Side-chain swaps in a nanobody against a HipA-like kinase domain

The site on this HipA-like kinase domain-containing protein from Burkholderiales posed a mixed chemical problem. A binder had to cover prolines, small side chains and exposed backbone along a helix and its adjoining loop, while also accommodating histidines and charged groups nearby. All structures and outcomes here were computed rather than measured, so each effect on binding is a prediction.

Target sequence: MPEEPPAVLQIVEVLGPSDQGRTIPFRCRAEDGALYYVKGQQTDRASLWREWIAAHLASALGLPLPPFSLVQIDEALLAELPRSWQCVGCLPAFGSRHHDASIWFEVALLDQVPPALQQRVLWFDWWIRNMDRLAANTNLLWDANHKKLVMIDHNLAFDRDFDAAKFLDLHIFASQWPVIANDLFLRDALRQQMNEVMPVARWACNNAPPEWSWANAEMDVPSNFDPEDALATLARCATPELWRTE

Starting nanobody (VHH) sequence: QVQLVESGGGLVQAGGSLRLSCAASGRTHSIYAMGWFRRAPGKEREFVATIVWSTGYTFYTDSVKGRFTISRDHAKNTVSLQMNSLRPEDTAVYYCAASEINYDTRDADMLDYWGQGTRVTVSA

Modelled complex:
């Protein structure tokens, strides 16, 4: 289990938004010298929760995920930024480390990803109810130097409007589903693996910044995310109901 | 760009214990995970244990679960392997390994840096 409380890295330099728009992450340098994509106050609280829970689960399962951390910009640094950047705020934020020499993964590279890894990404997204990994928007990076896949952007996990038929039609690795569907031993083994990391999901929910429970700085308007709903979604791994497609 | 140095190997009787250590130097901030592989005489390298550096999540091969414990020390940039209830089949050269990038750490081909190895011999 990770340390309690989780470390919070201090941001020492804000380099600017990655793209235009308020929901786009900021490129920042942290006190460890590394570059991070920071999703802070400009990102809704539900997205922070989803990224945090998914990242800890993926890390505990050994899935290909960039290093991540809680990060924080102090008020003095925030005040020095251009006004248009100050939306990032000084709340504890989610930071995903920049991975040098990676490019956006495109469907043309599909045959370079081993089927076993495609299957792992597919069942993970099924379990966390993430419909946002599509051929047109892969939310994957490719490290061409090491020929390695990297998973990113879990901000739409735990989708309350999750539709199994759409998922199985549109997921970038959907063609791997019959391997899982037709193998009862594999399905049971995967559920056991998921059950083994359920304490990690609880830990992540209990160790998220308290500020993420609130929509506002005064901490008196509840956020639009309930960690217990996410835990209930994940708990489907306790029975074969996890695999139901109807 | 990352250098790994193992220590702590030796001769031990079955049922005994050893503690291996691996010190990392160089661009250590780039490390994602560290761990141990081993090669018994006449066999291929096999995965033993890894730890994700930032989160502390651990992975073990089935034959060592409950007997071996991997741990990390951020201040010293070291990973350690506490090996208890040793068996003759644990006899091998143990290699420290590290990865900079996201991957399945149980696959030796995905590791970026390797130590020179430390020999563990478990006598019957």
């Amino acid at each position: 289990m990770p340390e309690e409380p989780p470390a919070v890295l201090q941001i020492v330099e804000v380099l600017g938004p990655s793209d235009q728009g308020r929901t786009i992450p900021f490129r920042c340098r942290a006190e460890d010298g590394a570059l991070y994509y920071v999703k802070g106050q400009q990102t809704d609280r539900a997205s922070l929760w989803r990224e945090w829970i998914a990242a800890h689960l993926a890390s505990a399962l050994g899935l290909p995920l960039p290093p991540f951390s809680l990060v924080q910009i102090d008020e003095a640094l925030l005040a020095e930024l251009p006004r248009s950047w100050q939306c990032v705020g000084c709340l504890p934020a989610f930071g995903s480390r920049h991975h040098d020499a990676s490019i956006w993964f495109e469907v043309a590279l599909l045959d370079q990803v081993p089927p076993a890894l495609q299957q792992r990404v597919l069942w993970f997204d099924w379990w966390i109810r993430n419909m946002d990994r599509l051929a047109a928007n892969t939310n994957l990076l490719w490290d061409a130097n090491h020929k390695k896949l990297v998973m990113i952007d879990h901000n739409l996990a735990f989708d309350r409007d999750f539709d199994a038929a759409k998922f199985l039609d549109l997921h970038i690795f959907a063609s791997q589903w019959p391997v899982i569907a037709n193998d009862l031993f594999l399905r049971d083994a995967l559920r056991q693996q998921m059950n083994e990391v359920m304490p990690v999901a609880r830990w992540a929910c209990n160790n998220a910044p308290p500020e993420w429970s609130w929509a506002n700085a005064e901490m008196d308007v509840p956020s639009n995310f309930d960690p217990e709903d996410a835990l209930a979604t994940l708990a489907r791994c306790a029975t074969p109901e996890l695999w139901r497609t109807e | 760009q990352v250098q790994l140095v193992e220590s702590g190997g030796g001769l031990v009787q079955a049922g005994g214990s050893l503690r291996l250590s691996c010190a990392a130097s160089g661009r250590t901030h780039s490390i994602y995970a560290m761990g141990w592989f081993r090669r018994a005489p006449g066999k291929e390298r096999e995965f033993v244990a890894t730890i994700v550096w930032s989160t502390g999540y651990t992975f073990y091969t089935d034959s060592v679960k409950g007997r071996f414990t991997i741990s990390r020390d951020h201040a010293k940039n070291t990973v350690s392997l506490q090996m208890n209830s040793l068996r003759p089949e644990d006899t091998a050269v143990y290699y420290c390994a590290a990865s900079e990038i996201n991957y399945d750490t149980r696959d030796a081909d995905m590791l970026d840096y390797w130590g020179q190895g430390t020999r563990v011999t478990v006598s019957a």

Residues were numbered sequentially along each chain, without an antibody scheme. In the starting model, the binder's CDR2 laid Tyr57 and Phe59 along the target helix around Ala60, while Tyr32 of CDR1 rested on target Pro67. CDR3 reached from target Leu65 across to His146 and Lys148. This design served as the first running best.

Judged against the running best, p.Ser54Phe + p.Asn102Val conferred greatly improved predicted binding. In CDR2, Ser54 had only grazed target Phe68, whereas Phe54 lay against both Pro67 and Phe68. In CDR3, Asn102 had touched target Leu65 and Pro66 and hydrogen-bonded to the Leu65 backbone. Val102 gave up that bond and settled among target Pro64, Leu65, His99 and Val150. Binder Tyr32 now bonded to the Leu65 backbone, and binder Asp104 formed a salt bridge with target Arg120. Both swaps probably buried more nonpolar surface, but their contributions could not be separated. Both were carried forward.

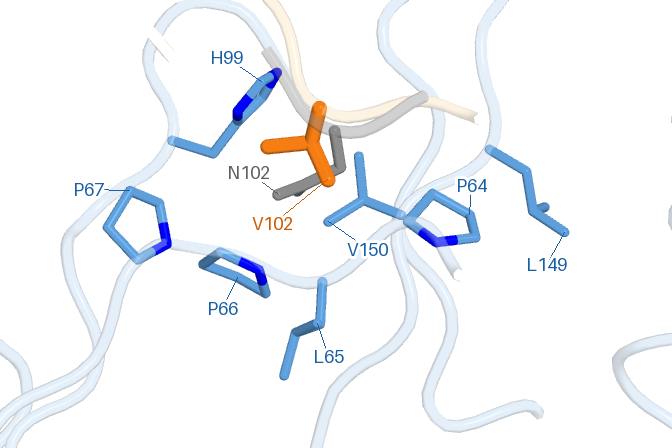
The p.Asn102Val swap, with the old side chain in gray, the new one in orange, and target residues including Pro64, Leu65, His99 and Val150 in blue. In every panel, a dashed line is a polar contact in that particular model; the text follows the consensus of the predictions, so the two can differ.

The mutant p.Phe54Asn + p.Tyr57Phe was expected to weaken binding severely. In the running best, binder Phe54 covered target Pro67 and Phe68, while binder Tyr57 lay against target Pro2, Ser59, Ala60 and Val200 and hydrogen-bonded to His56. The swaps removed a ring at one position and a hydroxyl at the other. The mutant could not be placed reliably on the target, leaving its contacts unknown, and it was set aside.

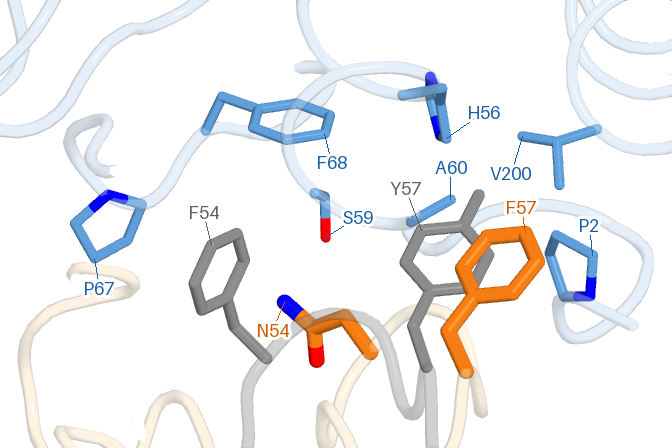
The p.Phe54Asn + p.Tyr57Phe swaps, with target Pro2, His56, Ser59, Ala60, Pro67, Phe68 and Val200.

The p.Phe54Asn + p.Asp104Tyr change seemed to hurt predicted binding. Binder Asn54 made a hydrogen bond to the backbone of target Phe68 in place of the ring's packing. In CDR3, Tyr104 leaned on target Arg120, where aspartate had formed a salt bridge. New contacts elsewhere, including binder Tyr103 against target Pro64 and Leu117, evidently did not compensate. Either swap could have been responsible, and neither was kept.

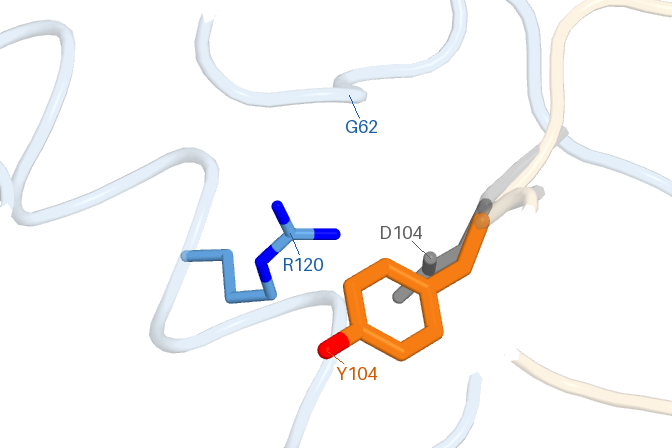
The p.Asp104Tyr swap, with target Gly62 and Arg120.

Introducing p.Ile101Asn gave an improvement in computed binding. In CDR3, Ile101 had rested on target His146 and Lys148, whereas Asn101 made no lasting contact with the target. Nearby, binder Tyr103 gained packing against target Asp143 and His146 and a hydrogen bond to Asp143, although the salt bridge from binder Asp104 disappeared. The benefit may therefore have been indirect, with removal of the branched side chain letting the tyrosine settle. This mutant became the running best.

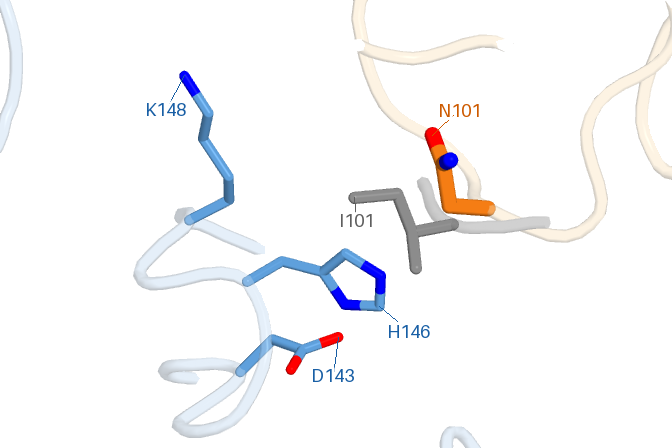
The p.Ile101Asn swap, with target Asp143, His146 and Lys148.

The p.Thr55Asn swap was flagged for a possible gain in predicted affinity. In CDR2, Thr55 had hydrogen-bonded to target Ser59 and touched Phe68. Asn55 kept only the bond, and binder Tyr57 also stopped packing against target His56. These contacts did not explain the gain. The swap was carried forward.

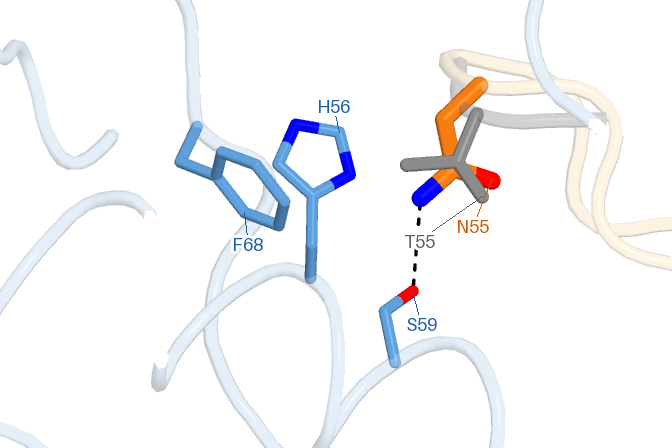
The p.Thr55Asn swap, with target His56, Ser59 and Phe68.

The pair p.Tyr32Ile + p.Phe59Asn yielded a binder modelled to grip the target far less firmly than the running best. Binder Ile32 still touched target Pro67, as the tyrosine had. Binder Asn59, however, traded the ring's cover of target Ala60, Leu61 and Gly62 for a hydrogen bond to the Ala60 backbone. The nanobody shifted, pairing its Lys65 with target Glu196 and parting its Tyr103 from target Asp143 and His146. Lost packing at the helix end was a plausible cause, though neither swap was tested alone. Both were dropped.

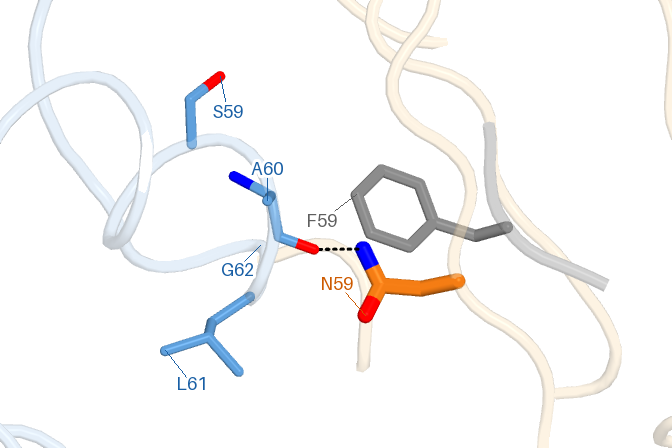
The p.Phe59Asn swap, with target Ser59, Ala60, Leu61 and Gly62.

Relative to the running best, p.Asn55Thr + p.Tyr57Arg conferred sharply diminished predicted binding. No dependable model of the complex emerged. Restoring binder Thr55 undid an earlier gain, while Arg57 put a flexible, charged chain where a ring had met the largely nonpolar patch around target Ala60 and Val200. Both may have contributed, and the running best stood.

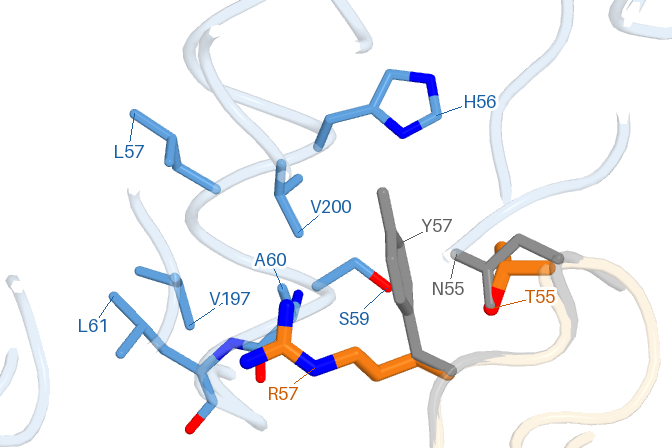
The p.Asn55Thr + p.Tyr57Arg mutant laid onto the earlier design's pose, with target residues including His56, Ser59, Ala60 and Val200.

The p.Phe54Glu swap was expected to weaken binding greatly. Binder Glu54 found no stable partner where phenylalanine had covered target Pro67 and Phe68, and binder Val102 lost touch with target His99. Proline and phenyl rings offer a carboxylate little in return for shedding water, which probably accounted for the loss. The swap was rejected.

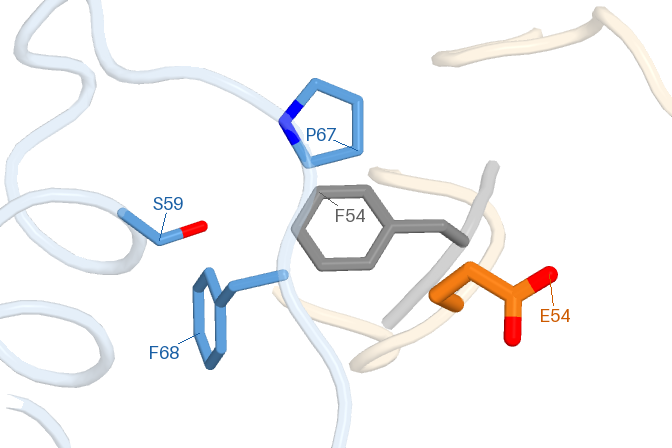
The p.Phe54Glu swap, with target Ser59, Pro67 and Phe68.

The p.Tyr57Gln + p.Tyr103Gln change seemed to hurt modelled binding badly. It removed both the CDR2 ring beside target His56 and the CDR3 ring that lay against target Asp143, His146, Lys148 and Val150. Glutamine can form hydrogen bonds but lacks tyrosine's broad, rigid face, which may have mattered at either position. The mutant's placement was too uncertain to show new contacts, and it was not retained.

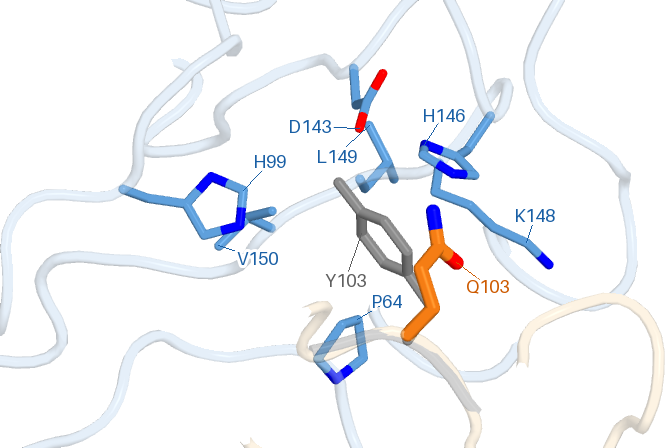
The p.Tyr103Gln swap laid onto the earlier design's pose, with target residues including Asp143, His146, Lys148 and Val150.

Introducing p.Phe54Ile brought a steep decline in predicted binding. Binder Ile54 merely brushed target Phe68 and no longer reached Pro67. Hydrophobicity alone thus appeared insufficient, perhaps because a shorter, branched side chain could not span the two target rings. Phe54 stayed.

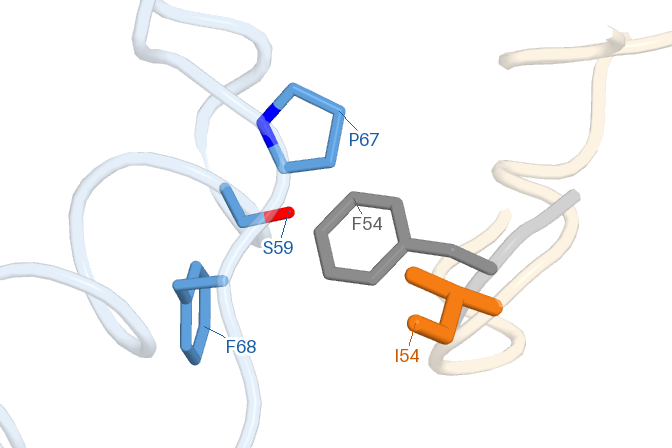
The p.Phe54Ile swap, with target Ser59, Pro67 and Phe68.

The p.Phe54Trp swap was flagged for a possible large loss of computed affinity. Like phenylalanine, binder Trp54 lay against target Pro67 and Phe68, although binder Tyr103 lost contact with target Val150. The contacts did not account for so large an effect, but the bulkier ring may have disturbed the overall fit. The running best was unchanged.

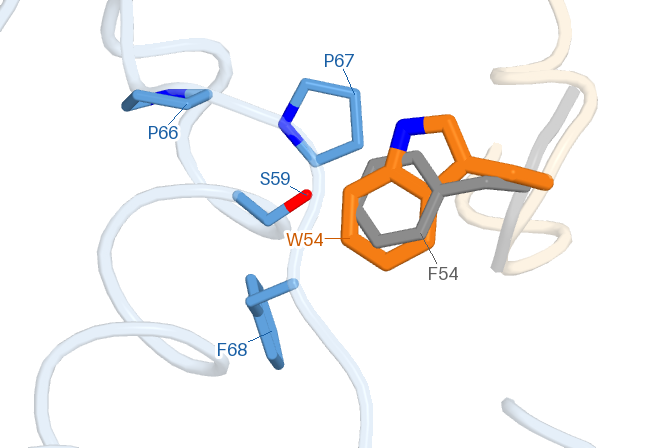
The p.Phe54Trp swap, with target Ser59, Pro66, Pro67 and Phe68.

The p.Tyr57Ser swap yielded a binder predicted to hold the target much less firmly than the running best, and its position on the target was unresolved. Serine kept a hydroxyl but was presumably too short to reach target His56 or fill the space between Pro2, Ala60 and Val200. The mutant was discarded.

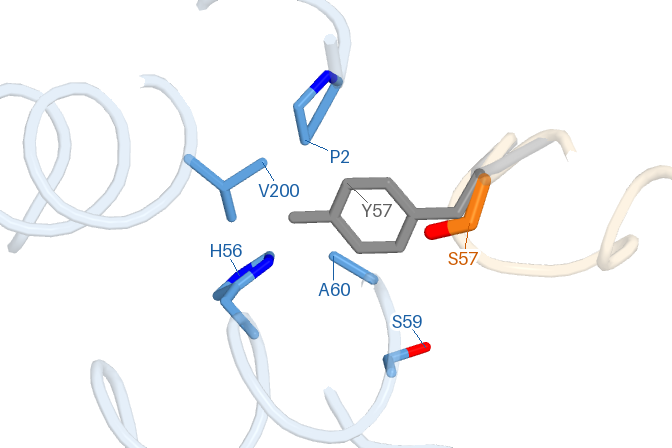
The p.Tyr57Ser mutant laid onto the earlier design's pose, with target Pro2, His56, Ser59, Ala60 and Val200.

Judged against the running best, p.Tyr57Phe conferred diminished predicted binding. Binder Phe57 preserved the ring's contacts with target Pro2, Ser59, Ala60 and Val200 and added Met1, but lost the hydrogen bond to His56. The penalty was milder than with serine, suggesting that the ring held the loop in place and the hydroxyl added a further benefit. Tyr57 was retained.

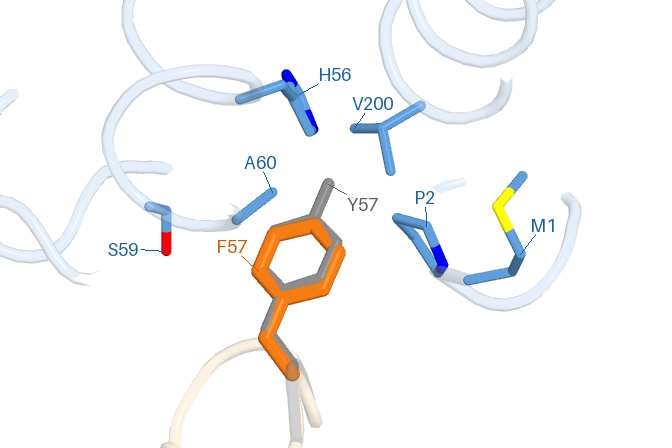
The p.Tyr57Phe swap, with target Met1, Pro2, His56, Ser59, Ala60 and Val200.

The p.Phe59Trp swap was expected to weaken binding severely. Binder Trp59 still covered target Ala60 and Gly62 and added a hydrogen bond to the Ala60 backbone, but lost phenylalanine's contact with Leu61. A salt bridge also appeared between binder Arg72 and target Glu3. The larger ring may have fitted the helix end too poorly for these polar gains to compensate, and the swap was not adopted.

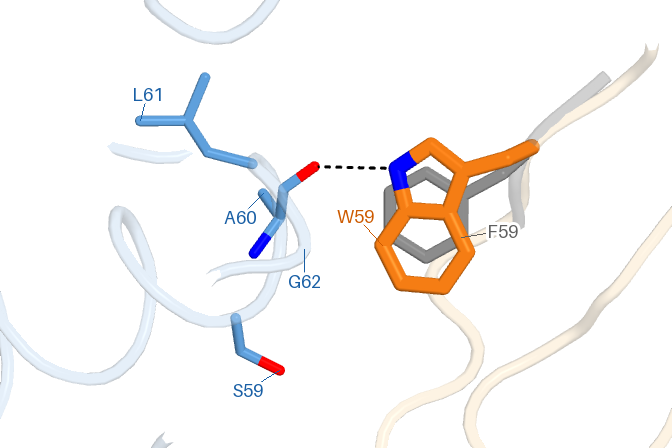
The p.Phe59Trp swap, with target Ser59, Ala60, Leu61 and Gly62.

The best design overall carried p.Ser54Phe + p.Thr55Asn + p.Ile101Asn + p.Asn102Val. It was predicted to bind far better than the start, and its interface was modelled with confidence.

Final sequence: QVQLVESGGGLVQAGGSLRLSCAASGRTHSIYAMGWFRRAPGKEREFVATIVWFNGYTFYTDSVKGRFTISRDHAKNTVSLQMNSLRPEDTAVYYCAASENVYDTRDADMLDYWGQGTRVTVSA

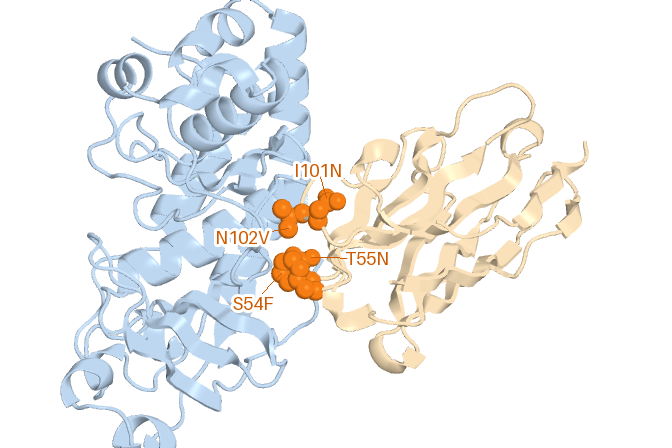
The whole final complex, with the target in pale blue, the binder in pale orange and the side chains that differ from the start as orange spheres.

Taken together, the predictions favored a binder with closely fitted aromatic rings in CDR2: Phe54 over target Pro67 and Phe68, Tyr57 against the helix with a hydrogen bond to target His56, and Phe59 across target Ala60 to Gly62. They preferred asparagine to threonine at binder position 55, beside target Ser59. In CDR3 they favored Asn101 over isoleucine, with Tyr103 reaching target Asp143. The compact, nonpolar Val102 sat by target Leu65 and Val150, though it was never tested alone. The predictions argued against charged, small polar or branched aliphatic residues at binder position 54, against losing either ring or hydroxyl at 57, and against tryptophan at 54 or 59. Every mutant that exchanged one of those phenylalanines for a backbone hydrogen bond was predicted to bind less well.